Researcher: A methionine on a loop stands out at this site on the Deinococcus N-acetyltransferase, near a helix bearing histidine, arginine, isoleucine and phenylalanine. The binder is an antibody Fv, numbered sequentially along each chain.

Target: MSDITIRNQTELKHYEAVLNGEVVAFAEYRPLEGAVMFAHTEVNESIEGKGIGSALIRQALDETRAAGKWVIPMCPFVVGFIQRHPEYVEAVNPQHRRIFGI

Starting design: VH: EVQLVQSGGDLVQPGGSLRLSCAVSGFTDSLPLETWVRQAPGRGLEWVSLIFMDEDIRYADSVKGRFTISRDNSKNTLYLQMNSLRVEDTAVYYCARLELSVVGTDLFVYWGQGTLVTVSS VL: DIQMTQSPSALSASVGDRVTITCQASQDIKALKNWYQQKPGKAPKLLIYDYSKLQTGVPSRFSGGGSGTDFTFTISSLQPEDIATYYCHQINIQGATFGQGTKVELK

Folding the sequences together gives this model.
Amino acid sequence: MSDITIRNQTELKHYEAVLNGEVVAFAEYRPLEGAVMFAHTEVNESIEGKGIGSALIRQALDETRAAGKWVIPMCPFVVGFIQRHPEYVEAVNPQHRRIFGI
Amino acid sequence: EVQLVQSGGDLVQPGGSLRLSCAVSGFTDSLPLETWVRQAPGRGLEWVSLIFMDEDIRYADSVKGRFTISRDNSKNTLYLQMNSLRVEDTAVYYCARLELSVVGTDLFVYWGQGTLVTVSS
Amino acid sequence: DIQMTQSPSALSASVGDRVTITCQASQDIKALKNWYQQKPGKAPKLLIYDYSKLQTGVPSRFSGGGSGTDFTFTISSLQPEDIATYYCHQINIQGATFGQGTKVELK
Repeated sequence: MSDITIRNQTELKHYEAVLNGEVVAFAEYRPLEGAVMFAHTEVNESIEGKGIGSALIRQALDETRAAGKWVIPMCPFVVGFIQRHPEYVEAVNPQHRRIFGI
Repeated sequence: EVQLVQSGGDLVQPGGSLRLSCAVSGFTDSLPLETWVRQAPGRGLEWVSLIFMDEDIRYADSVKGRFTISRDNSKNTLYLQMNSLRVEDTAVYYCARLELSVVGTDLFVYWGQGTLVTVSS
Repeated sequence: DIQMTQSPSALSASVGDRVTITCQASQDIKALKNWYQQKPGKAPKLLIYDYSKLQTGVPSRFSGGGSGTDFTFTISSLQPEDIATYYCHQINIQGATFGQGTKVELK
């Protein structure tokens, strides 16, 4: 019925997922020289959105890679996403991977 | 050059408290992972705690609930607050700083000079 | 709870000997795997990081290797200044562990 919209609120430094006009998940980030650090992720559990958090992170990581920047996964949710989707290990600087456990 | 200068070591009684400091000077524009490591007399190295980017904090089981790692970014200083001290906490305490390049491949590690904490009645 | 066991715990060798120290972790985790040298009264010194990478300023007689739970450290030709205790080490954002140490002495 209603579609999920994922957007980058660049002035607020977060990606957000919007369902029926309501923000139901967000991923906060900090831009660095040559990288984007993902610091905090929240997903609203009341909506049954178990796939929404993954879709949010997938788009955020895809856009970071497309911009030619490294992902720095400080947030446990983002680390967990990468562990479940190993093709995204390449988005993280090789020297950082073992520190993050990936 | 990066230097780590430690202070705060002392003789304290069991049950007492002490705060260790590790002042960082020099070039620090990387991703820092900072840690405390201790060495009891005649013993090996034991990891105590770490803080990564002022975000992720971890403790060894032997100190969890009694020790608190923190930092003051305005002073670029790492702290270890030690409460409910026990005789087995007697050791030389080292701070160390691992610096990861944001985009490069180099790893640099710096160590403080060590400071002695003695817990004895 | 990760444990790291070094072998041997102590050894004696002559100048020019090849020295090999092994380290075995109780679990295979993704972590940075390192080797430290420590002399009495001094802070530890990083020699090898990430299994086999030589730290800047460290002589080429030092080397490291291994994978998974088994790591090795080698001094190809022991020098008098290499008398020290050596520790294997691993670290990631979940924590760190040191091996129990290997004391290297002159024969």

Modeller: Every structure and effect here is predicted, and none is measured. Binder residues are marked heavy or light; unmarked residues are the target's. Each design is compared with the template, the best so far.

Researcher: Light Y51 rests against R98. Can the Y51F design out-bind the template?

Modeller: No, it ties in the prediction. The ring still meets R98, so the hydroxyl seems dispensable.

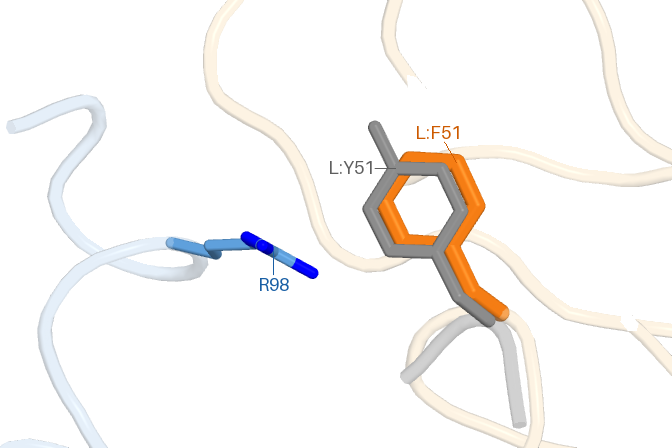
Light Y51F beside R98, with the old side chain gray, the new one orange and the target blue. These views use one predicted model apiece and draw its polar contacts as dashes; the description keeps to bonds found in a majority of the models.

Researcher: Heavy V103 touches G34 and W70. Is V103T favourable or unfavourable for binding?

Modeller: Neither; it looks neutral in the model. Similarly shaped threonine keeps both contacts, though heavy T105 and D106 lose backbone hydrogen bonds to Q95.

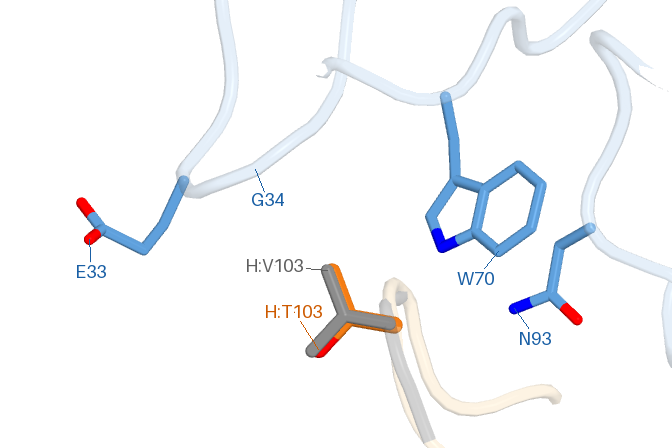
Heavy V103T with target E33, G34, W70 and N93.

Researcher: Heavy T105 hydrogen-bonds to Q95 through its backbone. Would T105G be a gain or a loss?

Modeller: A predicted gain, and it becomes the template. Glycine only grazes Q95, and the loop gives up contacts with G34 and W70 and a bond to N93. However, heavy L31 now reaches M74 and F100, and heavy E55 bonds to H40. Glycine's flexibility may let the antibody settle closer to the hydrophobic patch.

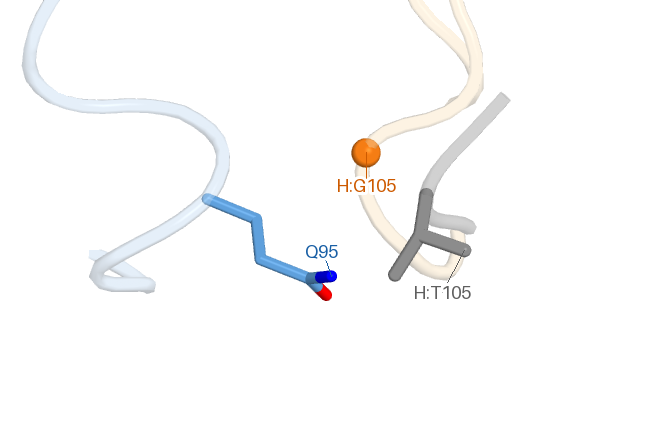
Heavy T105G near Q95, with the old binder laid onto the new pose.

Researcher: Heavy V102 now has a backbone hydrogen bond to H96. Should V102L go into affinity maturation?

Modeller: Yes; it seems to boost predicted binding, and joins the template. Leucine keeps that bond and reaches M37. The added nonpolar contact probably outweighs the loss of heavy E55's bond to H40.

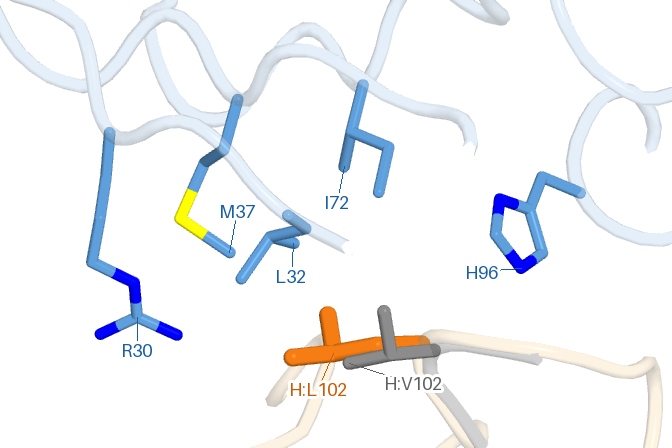
Heavy V102L among target R30, L32, M37, I72 and H96.

Researcher: Heavy D56 lies against P76. Can D56E out-bind the template?

Modeller: No, it is predicted to fall short. Glutamate still touches P76, but heavy P32 loses M74 and heavy F52 loses P76. The longer side chain may nudge its neighbours away.

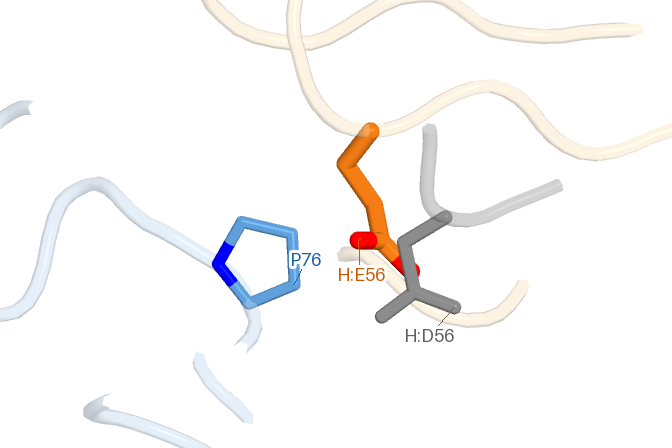
Heavy D56E beside P76.

Researcher: Light Q94 just brushes Q83. Is Q94R favourable or unfavourable?

Modeller: Neither, by the prediction. Arginine contacts G101 and hydrogen-bonds to its backbone, but a bond at the rim may be worth little more than the water it displaces.

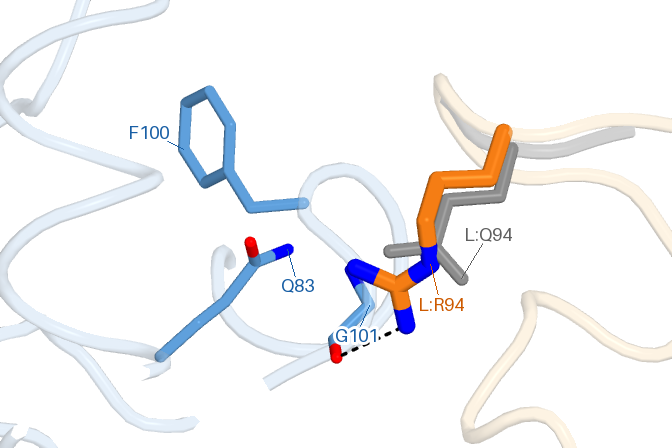
Light Q94R with Q83, F100 and G101.

Researcher: Heavy M53 covers M74 and P76. Would M53I be a gain or a loss?

Modeller: Neither one, as modelled. Isoleucine keeps both and adds C75, while heavy F52 loses P76. Either hydrophobic side chain appears to serve.

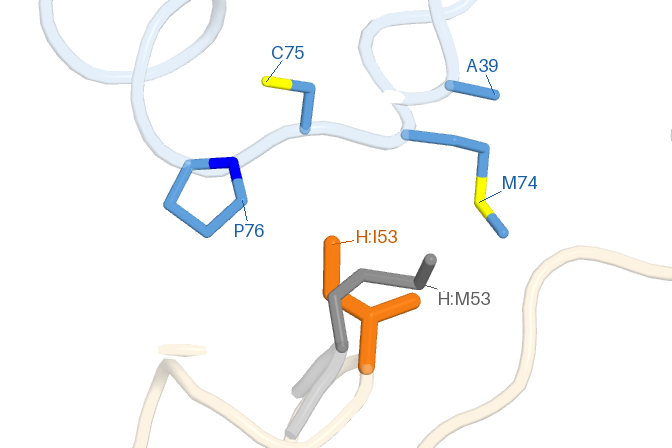
Heavy M53I with A39, M74, C75 and P76.

Researcher: Light A31 has only glancing contact with R98. Should A31T go into maturation?

Modeller: Optional; predicted binding seems unaffected. Threonine stays just as peripheral, so its hydroxyl apparently adds nothing.

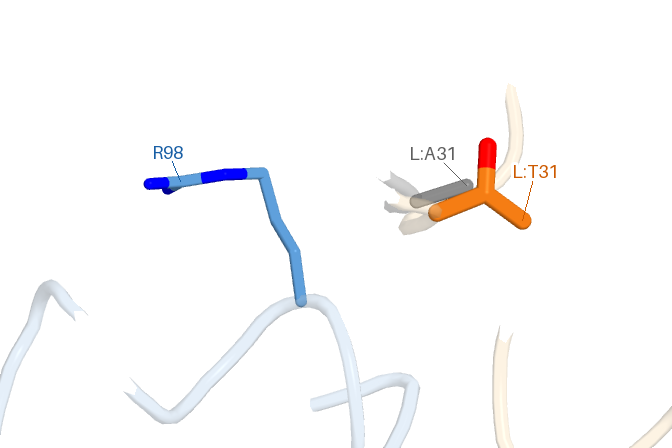
Light A31T near R98.

Researcher: Light L32 sits against I99. Can L32G out-bind the template?

Modeller: No, its computed binding falls short. Glycine loses I99 and merely skims R98. Light Y51 gains contact with R98, but that evidently cannot replace leucine's hydrophobic cover over I99.

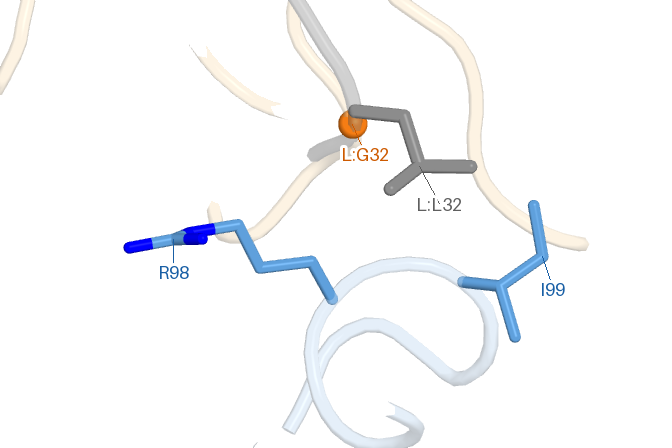
Light L32G with R98 and I99.

Researcher: Heavy S30 grazes M74. Is S30M favourable or unfavourable?

Modeller: Unfavourable, the model suggests. Methionine finds no lasting partner. Despite new contacts elsewhere, heavy L31 loses H96, heavy P32 loses M74 and heavy F52 loses P76. The extra bulk may disturb how this loop sits.

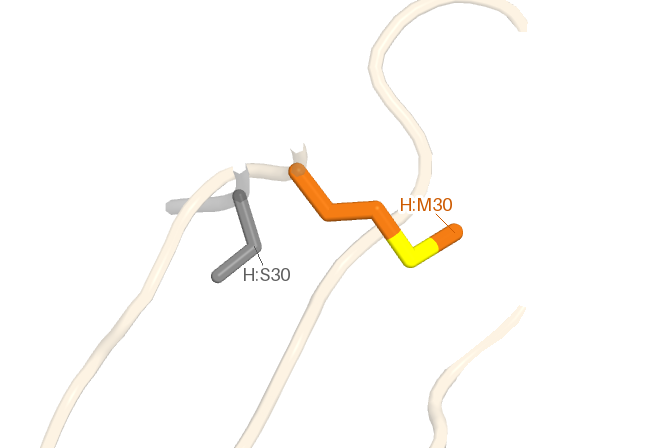
Heavy S30M, with no target residue close enough to be drawn.

Researcher: Heavy G105 is scarcely in contact with Q95. Would G105D be a gain or a loss?

Modeller: A large predicted loss. Aspartate leans on Q95, while heavy P32 and F52 lose M74 and P76, respectively. Since threonine also trails glycine, this position probably needs flexibility or space, and the charge may add a further cost.

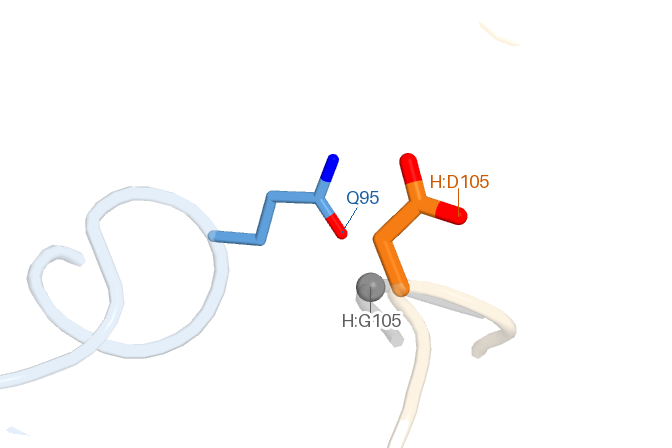
Heavy G105D beside Q95.

Researcher: Light K53 puts a positive charge near R98. Should K53R go into maturation?

Modeller: Optional; computed binding hardly moves. Arginine shifts away from R98 and brushes Q95, while heavy L33 gains I99 and heavy E55 gains P76. The contacts don't explain why no benefit follows.

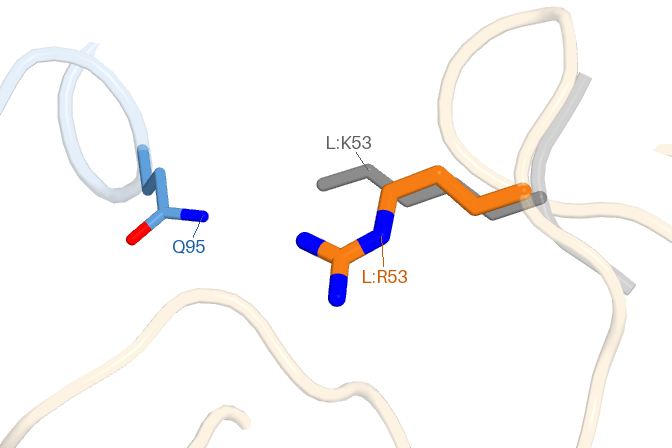
Light K53R near Q95.

Researcher: Heavy V103 now only skirts N93 and Q95. Can V103Q out-bind the template?

Modeller: No, a tie is predicted. Glutamine makes no persistent contact. With threonine also neutral, this side chain seems to matter little.

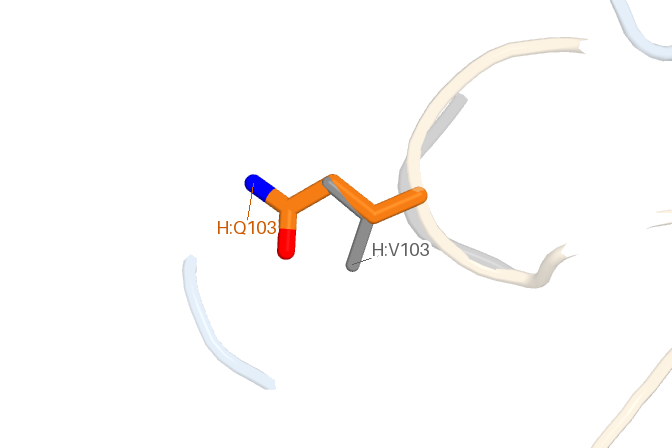
Heavy V103Q, with no target residue near enough to be shown.

Researcher: Heavy L31 nestles among I72, M74, H96 and F100. Is L31I favourable or unfavourable?

Modeller: Favourable in the prediction, so it enters the template. Isoleucine keeps those partners and adds I99, while light L32 gains R98. Branching nearer the backbone probably fits this largely hydrophobic patch better.

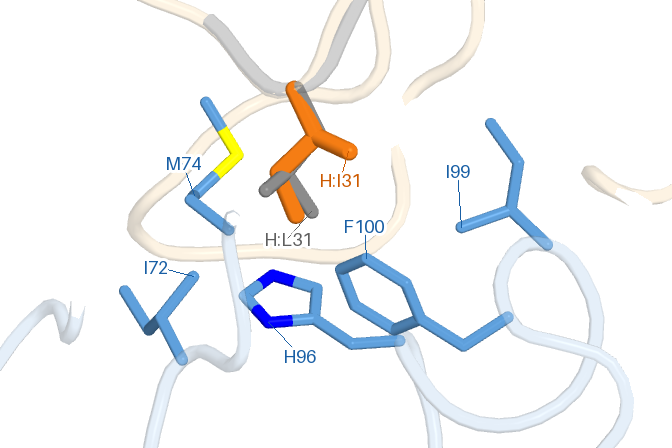
Heavy L31I among I72, M74, H96, I99 and F100.

Researcher: Light K30 lies along G101 and I102. Would K30I be a gain or a loss?

Modeller: Neither one is predicted. Isoleucine retains both and adds R98, suggesting that the charge is unnecessary and that more contact at this edge counts for little.

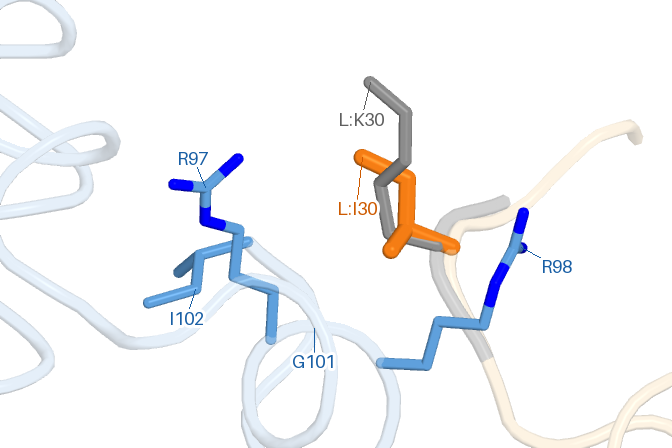
Light K30I with R97, R98, G101 and I102.

Researcher: Heavy F52 spans M74, P76 and F100. Should F52V go into maturation?

Modeller: No; it seems to undermine modelled binding. Valine hardly reaches even M74. Heavy D29 also loses its salt bridge to R30, heavy I31 loses I99 and heavy P32 loses M74. The broad ring probably fills a space that valine cannot, steadying nearby contacts.

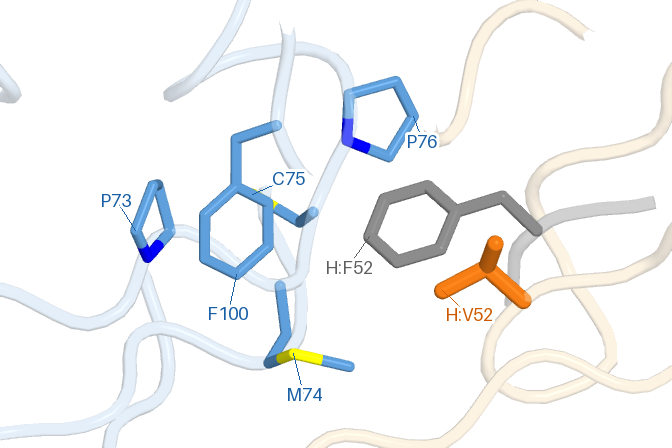
Heavy F52V with P73, M74, C75, P76 and F100.

Researcher: Heavy G104 makes a backbone hydrogen bond to H96. Can G104T out-bind the template?

Modeller: No, they are predicted to tie. The backbone bonds to Q95 instead, and heavy L102 gains I72. Unlike heavy position 105, this one appears to accommodate threonine without cost.

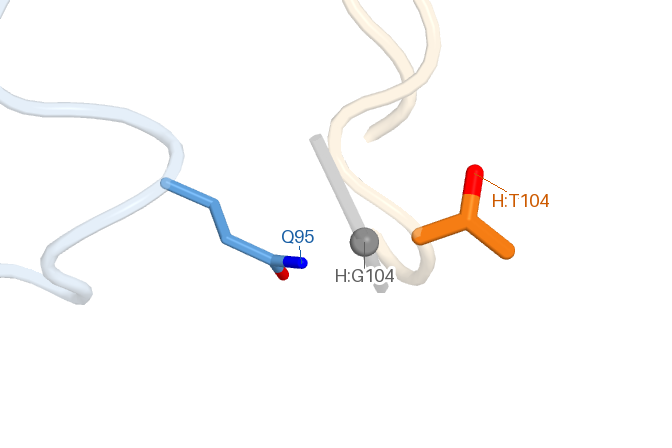
Heavy G104T beside Q95.

Researcher: Heavy S30 still sits at the fringe of M74. Is S30A favourable or unfavourable?

Modeller: Neither; the prediction looks neutral. Alanine grazes M74 as serine does. Set beside the methionine result, this suggests that small size matters more than the hydroxyl.

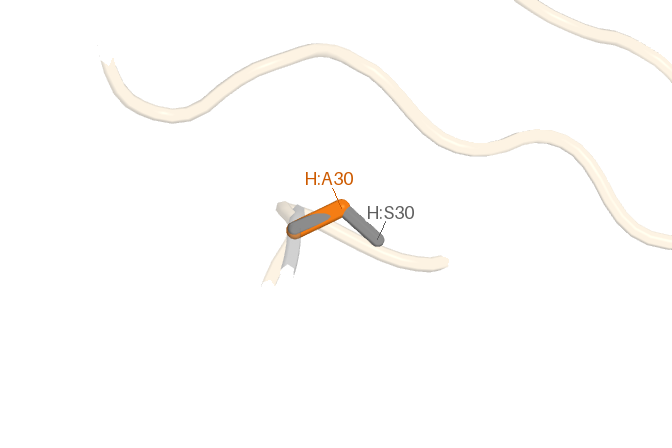
Heavy S30A, with no target residue within drawing range.

Researcher: Which design is best overall?

Modeller: The one carrying heavy L31I+V102L+T105G. It is predicted to bind far better than the start, and its interface is modelled with confidence.

Final design: VH: EVQLVQSGGDLVQPGGSLRLSCAVSGFTDSIPLETWVRQAPGRGLEWVSLIFMDEDIRYADSVKGRFTISRDNSKNTLYLQMNSLRVEDTAVYYCARLELSLVGGDLFVYWGQGTLVTVSS VL: DIQMTQSPSALSASVGDRVTITCQASQDIKALKNWYQQKPGKAPKLLIYDYSKLQTGVPSRFSGGGSGTDFTFTISSLQPEDIATYYCHQINIQGATFGQGTKVELK

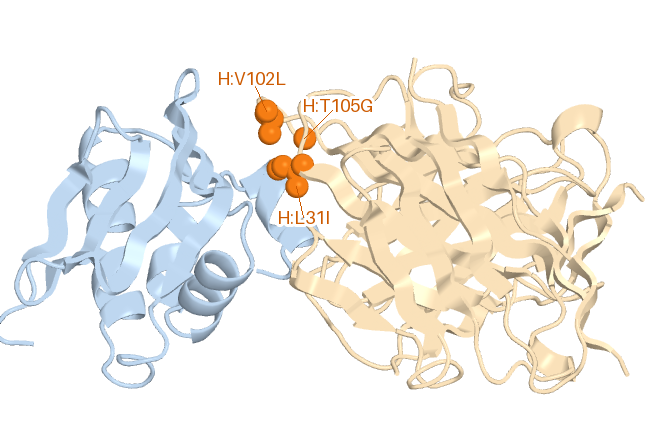
The whole final complex, with the target pale blue, the binder pale orange and side chains that differ from the start as orange spheres.

Researcher: What does this target want from a binder?

Modeller: The predictions favour well-fitted hydrophobic side chains over I72, M74, P76, I99 and F100. That means isoleucine at heavy 31, a large ring at heavy 52 and leucine at light 32, with leucine at heavy 102 reaching M37. They also favour glycine at heavy 105 and a small residue at heavy 30.

Backbone hydrogen bonds from the third heavy loop to H96 and from light I93 to I99 accompany this core. So do salt bridges from heavy D29 to R30 and light D50 to R98, although no replacement tests those two.

The predictions argue against shrinking heavy F52 or light L32, lengthening heavy D56, adding bulk at heavy 30 and, most strongly, placing aspartate at heavy 105. Extra contacts at the rim, as at light 30 and 94, bring no evident gain in predicted binding.